Target, a bacterial uridine kinase (residues given without a prefix): MDIDSKTIVLVEGMLLFKNELNQYFDYKVFLDVSGTEILKRGKQRDVPKFGLGILQKYRERYIPVYHRYLEIDKPITSAHMVIDNNNIEDPIILKK

Starting antibody Fv (heavy chain H: and light chain L:, each numbered sequentially): VH: EVQLVESGGGLVQPGKSLKLSCEASGFNLSYYDMHWVRQAPGRGLESVAYIVHLGYRIKYADAVKGRFTVSRDNAKNLLFLQMNILKSEDTAMYYCARDEGYFDYWGQGTMVTVSS VL: DIQMTQSPSSLPASLGDRVTINCQASQDINSLTNWYQQKPGKAPKLLIYYLEFLEDGVPSRFSGSGSGRDSSFTISSLESEDIGSYYCQQNYNFRATFGPGTKLEIK

Modelled complex:
Amino acid sequence: MDIDSKTIVLVEGMLLFKNELNQYFDYKVFLDVSGTEILKRGKQRDVPKFGLGILQKYRERYIPVYHRYLEIDKPITSAHMVIDNNNIEDPIILKK
Amino acid sequence: EVQLVESGGGLVQPGKSLKLSCEASGFNLSYYDMHWVRQAPGRGLESVAYIVHLGYRIKYADAVKGRFTVSRDNAKNLLFLQMNILKSEDTAMYYCARDEGYFDYWGQGTMVTVSS
Amino acid sequence: DIQMTQSPSSLPASLGDRVTINCQASQDINSLTNWYQQKPGKAPKLLIYYLEFLEDGVPSRFSGSGSGRDSSFTISSLESEDIGSYYCQQNYNFRATFGPGTKLEIK
Repeated sequence: MDIDSKTIVLVEGMLLFKNELNQYFDYKVFLDVSGTEILKRGKQRDVPKFGLGILQKYRERYIPVYHRYLEIDKPITSAHMVIDNNNIEDPIILKK
Repeated sequence: EVQLVESGGGLVQPGKSLKLSCEASGFNLSYYDMHWVRQAPGRGLESVAYIVHLGYRIKYADAVKGRFTVSRDNAKNLLFLQMNILKSEDTAMYYCARDEGYFDYWGQGTMVTVSS
Repeated sequence: DIQMTQSPSSLPASLGDRVTINCQASQDINSLTNWYQQKPGKAPKLLIYYLEFLEDGVPSRFSGSGSGRDSSFTISSLESEDIGSYYCQQNYNFRATFGPGTKLEIK
């Protein structure tokens, strides 16, 4: 794909609001979920693959890392658009 | 240490209003979904209100819809329950509970008695 | 709302007994059943989360199991400190609901 000044490039992923990457984006959307929903989705996605023990990693590592990300990198403040994505079928725009 | 402390309970007459507060300490309330859970004397547990960590999603038990309003002030680590048009069946111990998919911390509760 | 049923409602048992409490949801809740203990005059205390995981500090004589809509809570050998009420809970879709409770008593 040839990229020029008129091309729109969509990048998605976790932790994209960290300082190392944040400055490279022209428009940023943050999909906010609570730790409760992260754990619920993690159970549905990862327990079939890795067993119930993966939930302890969510509780002890992945959710605390997410909370630290919210505190330090402040994606909710930094984003141009914030969407409450706790119900995938019914997103709510919190900031645009 | 994590603590939740409810306040604002008391004796009120039917049709009146009461506002409960829950003060969180030892953690950042803005990271957690919260519930108000009540227990009528000699009865089981009922979550009457749910509020998501940023406050934009709210759910109520059918018995309290249109009468109760849950809110939060994350900057002050406070959760609230405004109870309007109180009925005798609203008589219960009211707990706030922290939701992490399960309710890992509860306050000691505040008693609400609705009686003439 | 997802309704939770729970049996038995009252459970007299002797010290050392194996005790089982059953819980059923009105629909599949993806094994998101939690169990709470409540002693008289106290707030509920989380014992088991997400079907089978013990909360920190909970004795290993407590366990949980189940599949689909059904779950069970077991105390392998009843101790006097286990007296109280037990509640199952689902928290699947933003509207947590509890079973009606089981009152566990020493006979």

All structures and changes in binding described here were computed, and none was measured in an experiment.

## Variant 1: H:V52→N

H:V52→N, in CDR-H2, sharply decreased predicted affinity relative to the starting design. The valine had only grazed target residues S34, D84 and N86, yet the variant could not be placed reliably on the target. Such light contacts do not explain the loss, although valine may help to shape the loop.

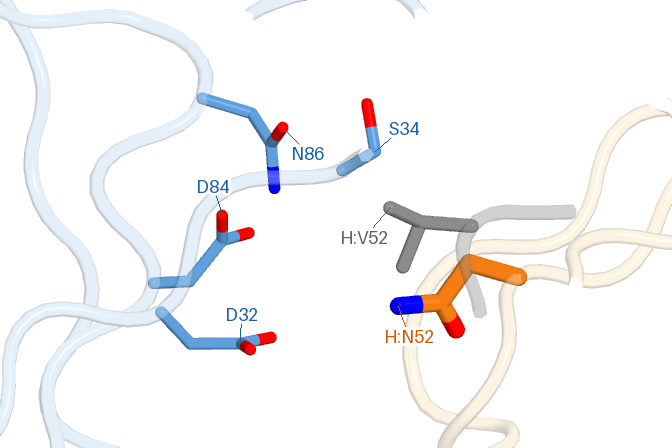
H:V52→N is shown near D32, S34, D84 and N86, with the old side chain gray, the new one orange and target residues blue. Throughout, dashed lines are the polar contacts of just the one model drawn; the text counts only contacts that most of the models share.

## Variant 2: H:D33→Y

With H:D33→Y in CDR-H1, predicted affinity decreased greatly. The aspartate had formed a hydrogen bond to S34, and no dependable binding geometry emerged with tyrosine. A large aromatic ring probably fits poorly where a short polar group had met the serine.

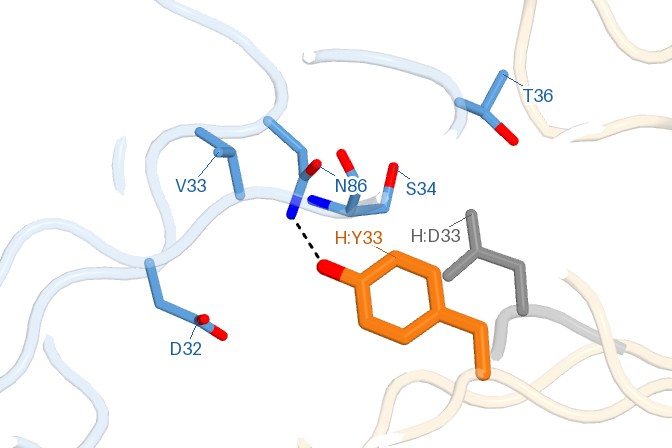
H:D33→Y is shown with target residues D32, V33, S34, T36 and N86.

## Variant 3: H:V52→A and L:Y92→V

Combining H:V52→A with L:Y92→V in CDR-L3 caused a large decrease in predicted affinity. Beforehand, H:V52 had lain lightly against the target and L:Y92 had shared a backbone hydrogen bond with K40. Both side chains became smaller, but the resulting complex was too uncertain to interpret, and neither mutation could be blamed individually.

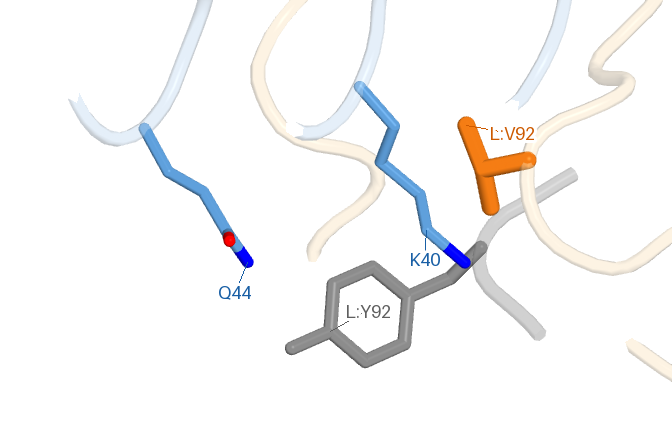
L:Y92→V appears beside target residues K40 and Q44.

## Variant 4: H:R57→T

Predicted affinity decreased with H:R57→T in CDR-H2, so the starting design remained the running best. The arginine had made salt bridges to D84 and D90, hydrogen-bonded to their backbones and rested against D84, N87 and I92. Threonine offered only a hydrogen bond to D84. Light-chain contacts also shifted around K40 and L55, but the likeliest cause was the removal of a long, positive side chain able to reach both aspartates.

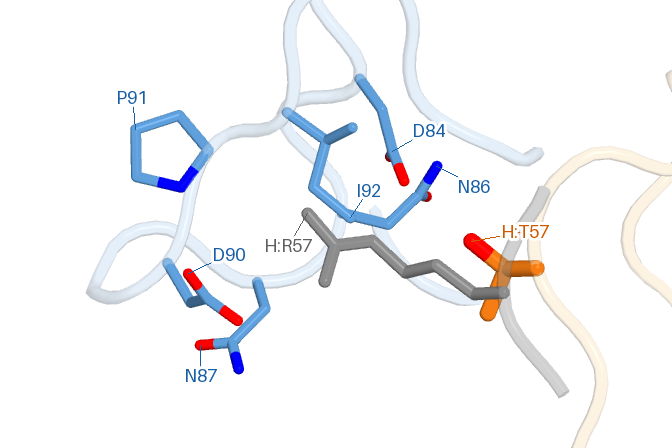
H:R57→T is drawn with target residues D84, N87, D90 and I92.

## Variant 5: H:H53→K and H:Y56→I

The CDR-H2 mutations H:H53→K and H:Y56→I together increased predicted affinity, and both were carried forward. Histidine had hydrogen-bonded to D32 and touched V33 and S34, whereas lysine formed a salt bridge with D32 and a hydrogen bond to the V33 backbone. Isoleucine kept the tyrosine's contact with L94 and added D84 and I92.

Better charge pairing and broader nonpolar packing may both have helped, outweighing contacts lost elsewhere with T36, L39 and N87. Their separate contributions were not resolved.

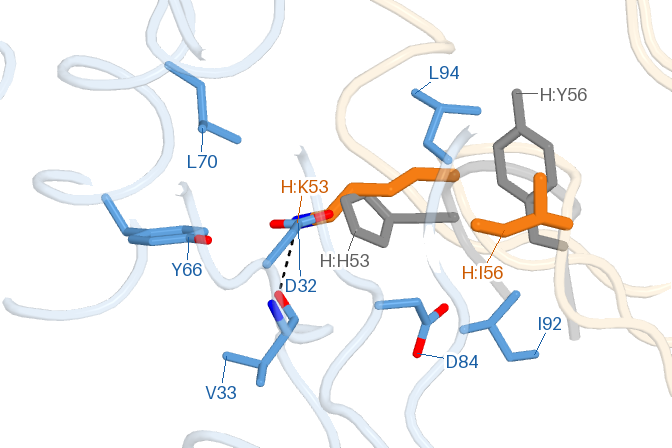
H:H53→K and H:Y56→I are shown with target residues D32, V33, D84, I92 and L94.

## Variant 6: H:G101→S

H:G101→S, in CDR-H3, increased predicted affinity and joined the running best. The glycine's backbone hydrogen bond to T36 gave way to serine packing against the same residue. Nearby, H:E100 gained a hydrogen bond and packing with H67, while L:L32 reached L39. Because serine is less flexible than glycine, the benefit may have come partly from settling the loop against the target.

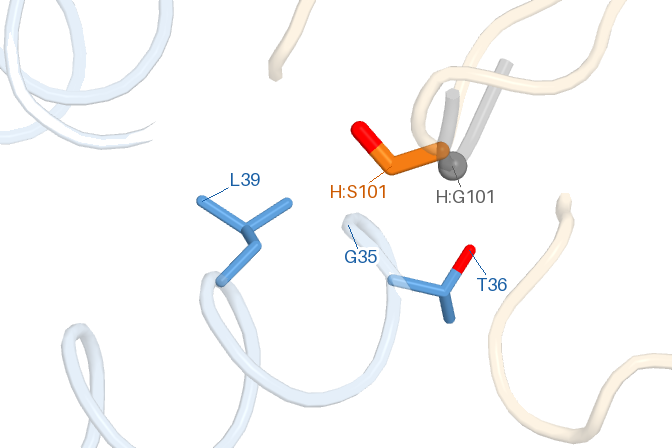
H:G101→S appears with target residues G35, T36 and L39.

## Variant 7: H:L54→E

A decrease in predicted affinity followed H:L54→E in CDR-H2. Leucine had lain against D32 and I76. Glutamate instead touched D84 and L94, bringing its negative charge close to both D32 and D84, and the neighboring H:K53 lost its packing against D32. Repulsion from these acidic strand residues is a plausible explanation.

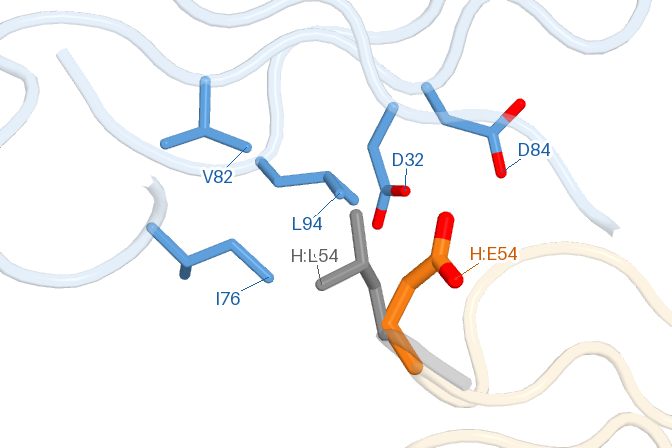
H:L54→E is shown among target residues D32, I76, D84 and L94.

## Variant 8: L:S31→T

L:S31→T, in CDR-L1, left predicted affinity essentially unchanged and was not retained. Serine had no consistent contact with the target, and threonine merely brushed K43. Elsewhere, H:L54 gained contact with D84 and L:E52 lost contact with L52. An extra methyl group at the edge of the interface apparently mattered little.

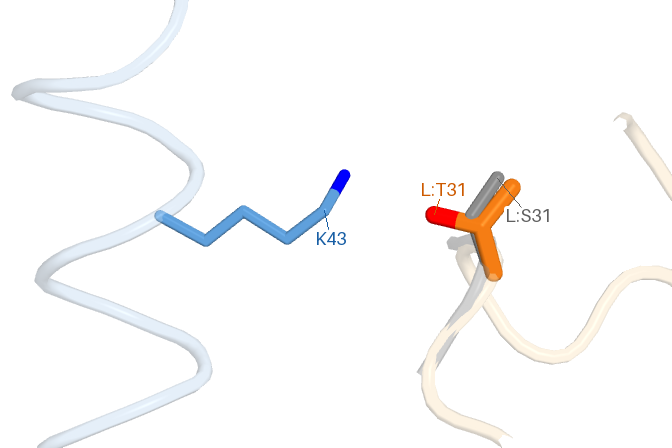
L:S31→T is drawn beside target residue K43.

## Variant 9: L:N30→S

Predicted affinity stayed about the same with L:N30→S in CDR-L1, and the running best kept its asparagine. Both residues packed against K43 and shared a backbone hydrogen bond with it, which suggests that the smaller serine could do the same job. The contact between L:E52 and L52 again disappeared without evident cost.

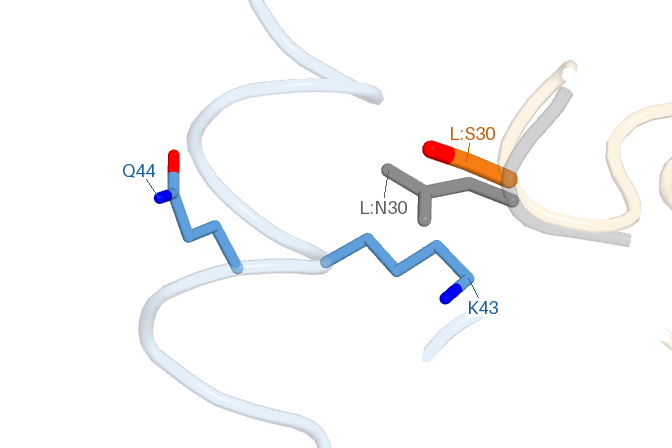
L:N30→S is shown with target residues K43 and Q44.

## Variant 10: H:R57→H and L:F94→K

Together, H:R57→H and the CDR-L3 mutation L:F94→K decreased predicted affinity steeply. The arginine had bridged D84 and D90, and the phenylalanine had packed against S34, T36 and N86. No reliable complex was obtained for the variant. Histidine, shorter and mostly uncharged, probably could not replace the salt bridges, but exchanging an aromatic ring for a charged lysine may also have contributed.

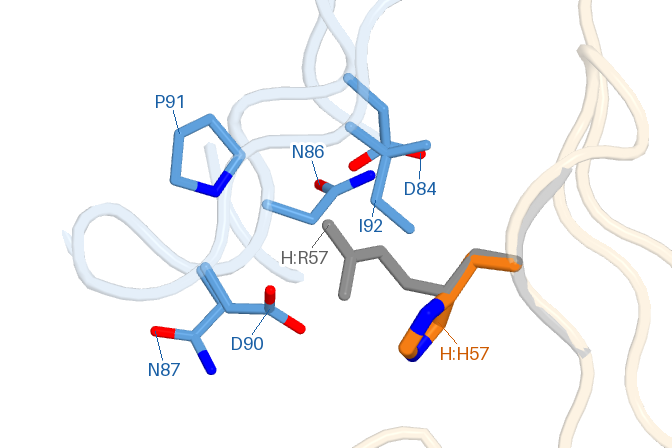
H:R57→H is shown near target residues D84, D90 and I92, with the variant superimposed on the earlier design's pose.

## Variant 11: H:V52→T and L:F53→N

Pairing H:V52→T with L:F53→N in CDR-L2 greatly decreased predicted affinity. Threonine, similar in shape to valine, kept the same faint contacts with S34, D84 and N86. The phenylalanine had covered helical residues L52, G53 and Q56, whereas asparagine only skimmed L55 and Q56. Lost aromatic packing was the more visible change, although a cost from added polarity at H:52 could not be excluded.

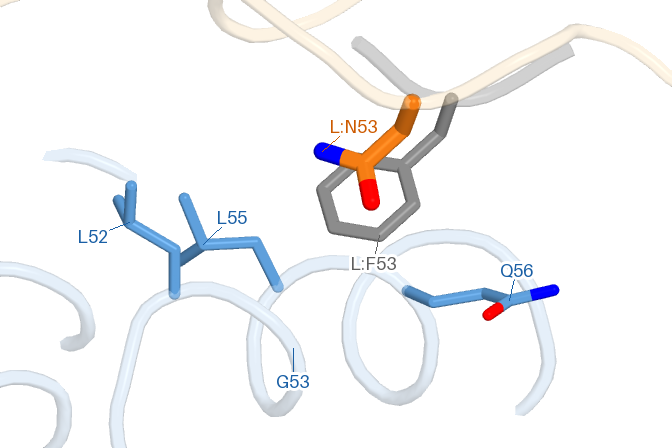
L:F53→N appears with target residues L52, G53, L55 and Q56.

## Variant 12: H:L54→Y

H:L54→Y decreased predicted affinity. Tyrosine preserved the leucine's contacts with D32 and I76, added a hydrogen bond to D32 and reached L94. Its neighbors lost ground, however: H:K53 no longer packed against D32, H:I56 left D84, and H:R57 lost its salt bridge to D90. The larger ring seems to have disturbed the rest of CDR-H2, at a cost that its own contacts and new CDR-H3 packing did not repay.

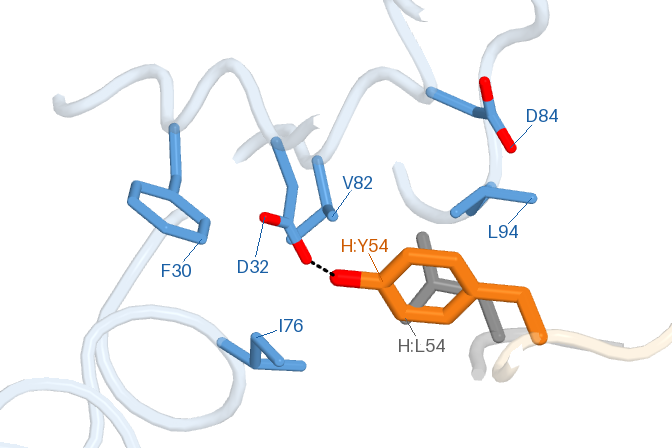
H:L54→Y is drawn among target residues D32, I76, D84 and L94.

## Variant 13: H:Y31→I and H:E100→I

Predicted affinity increased with H:Y31→I in CDR-H1 and H:E100→I in CDR-H3, and this variant became the running best. H:Y31 had shared a backbone hydrogen bond with H67 and contacted L70, E71 and I76; its replacement packed along H67, L70 and E71. At H:100, isoleucine gave up the glutamate's hydrogen bond to H67 but lay against both H67 and R59.

This helical surface appears to suit compact nonpolar side chains, although neither mutation was tested alone. The gain came despite L:D56 moving near the similarly charged E60.

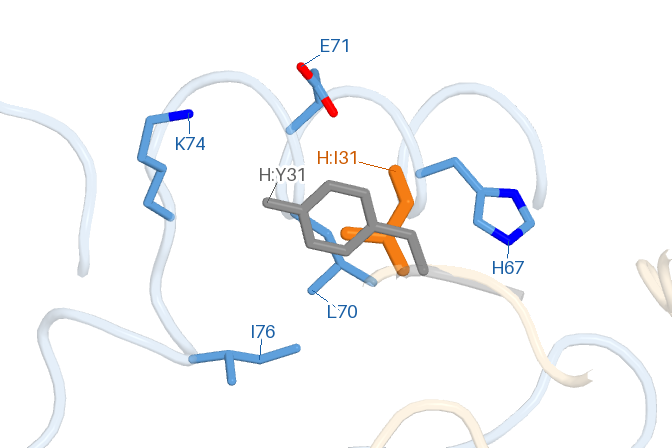
H:Y31→I is shown with target residues H67, L70, E71 and I76.

## Variant 14: H:I31→D

H:I31→D produced a large decrease in predicted affinity. Of the isoleucine's contacts with H67, L70 and E71, aspartate kept only L70. Packing of H:I100 against R59 and of L:L32 against K43 was also lost. A short, charged side chain probably covers this helix poorly, and the nearby E71 may further disfavor a negative charge.

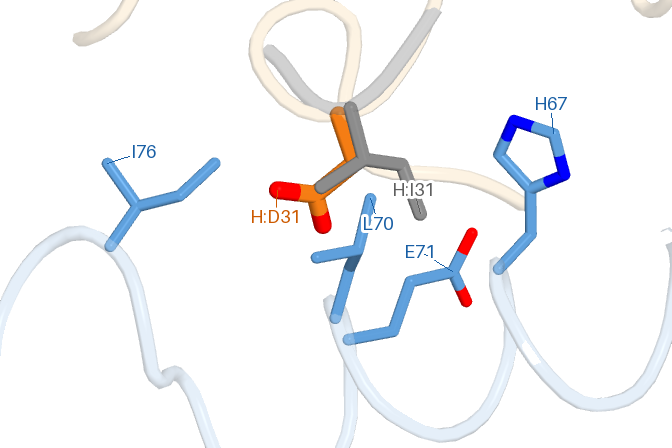
H:I31→D appears beside target residues H67, L70, E71 and I76.

## Variant 15: H:K53→I

With H:K53→I, predicted affinity decreased sharply. Lysine had supplied a salt bridge to D32, a hydrogen bond to the V33 backbone and packing against D32 and L70. Isoleucine retained only the packing with D32, and H:I56 lost its contacts with D84 and I92. The result suggests that the lysine's charged tip mattered in a way that nonpolar bulk could not replace.

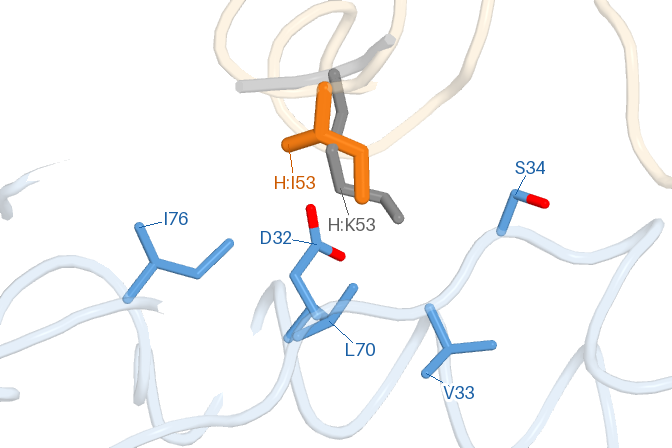
H:K53→I is drawn with target residues D32, V33, S34 and L70.

## Variant 16: H:K53→L and L:N30→I

The combination of H:K53→L and L:N30→I strongly decreased predicted affinity. Leucine touched D32 but made neither of the lysine's polar interactions. At L:30, isoleucine preserved the contacts with K43 and added K40. Given the effect of H:K53→I alone, loss of the lysine was the more probable cause, though the light-chain mutation was not isolated.

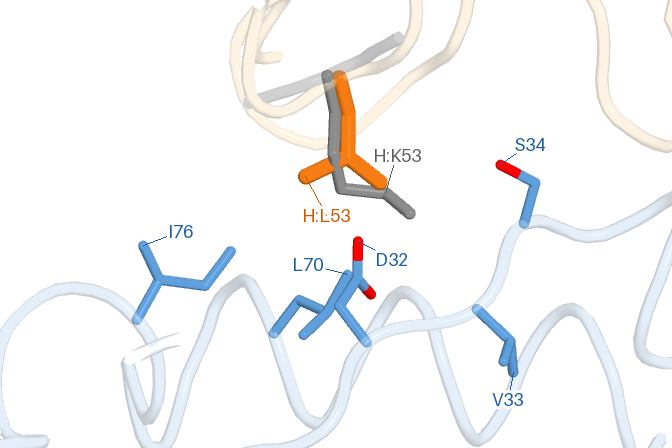
H:K53→L is shown with target residues D32, V33, S34 and L70.

## Variant 17: H:D33→Y

H:D33→Y, now made in the current running best, again caused a large decrease in predicted affinity. This time the contacts could be examined. Tyrosine replaced the hydrogen bond to S34 with packing and formed a hydrogen bond to N86. Meanwhile, H:L54 shifted from D84 to L94, and H:I56 lost D84 and I92, consistent with the ring displacing CDR-H2.

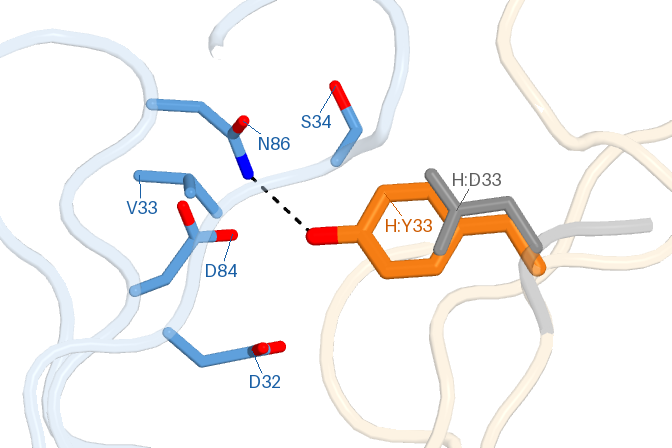
H:D33→Y appears among target residues D32, S34, D84 and N86.

## Overall best design and target preferences

The best design was variant 13, which carried H:Y31→I, H:H53→K, H:Y56→I, H:E100→I and H:G101→S with an unchanged light chain. Its predicted affinity was greatly increased over the start, and its interface was modelled with confidence.

Final sequence: VH: EVQLVESGGGLVQPGKSLKLSCEASGFNLSIYDMHWVRQAPGRGLESVAYIVKLGIRIKYADAVKGRFTVSRDNAKNLLFLQMNILKSEDTAMYYCARDISYFDYWGQGTMVTVSS VL: DIQMTQSPSSLPASLGDRVTINCQASQDINSLTNWYQQKPGKAPKLLIYYLEFLEDGVPSRFSGSGSGRDSSFTISSLESEDIGSYYCQQNYNFRATFGPGTKLEIK

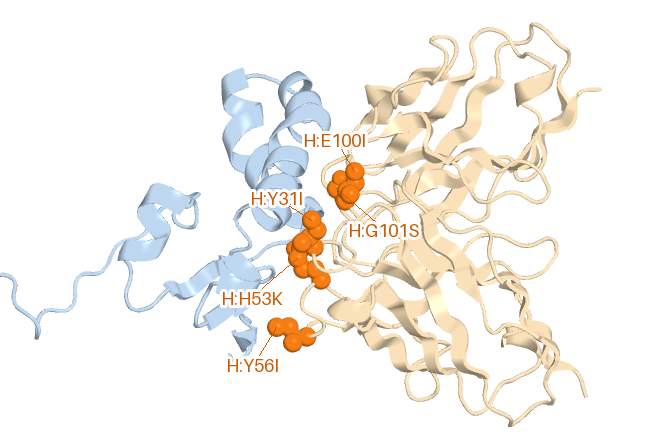
The whole final complex is shown with the target pale blue, the binder pale orange and side chains that differ from the start as orange spheres.

The predictions favor long, positive side chains facing the target's aspartates, with lysine at H:53 for D32 and arginine at H:57 for D84 and D90. Between them, they favor medium-sized aliphatic residues, with H:L54 against I76, V82 and D84, and H:I56 against D84, I92 and L94. Isoleucines at H:31 and H:100, beneficial as a pair, cover the helical surface from R59 to E71. Small residues are preferred near S34 and T36, namely aspartate at H:33 and serine at H:101, although the serine had no clear direct contact in the final model.

The remaining interface was less fully tested. H:Y102, L:Y49, L:Y50 and L:E55 surround R59 with aromatic packing, a hydrogen bond and a salt bridge, while L:F53 covers G53, L55 and Q56. CDR-L1 and CDR-L3 meet T36, L39, K40 and K43, and conservative mutations at L:30 and L:31 made little difference.

The predictions argue against removing either positive charge in CDR-H2, placing acidic residues at H:31 or H:54, or introducing tyrosine at H:33 or H:54, where new contacts came at the expense of neighboring ones. They also support keeping H:V52 and the aromatic residues at L:53, L:92 and L:94, although those three light-chain positions were changed only alongside other mutations.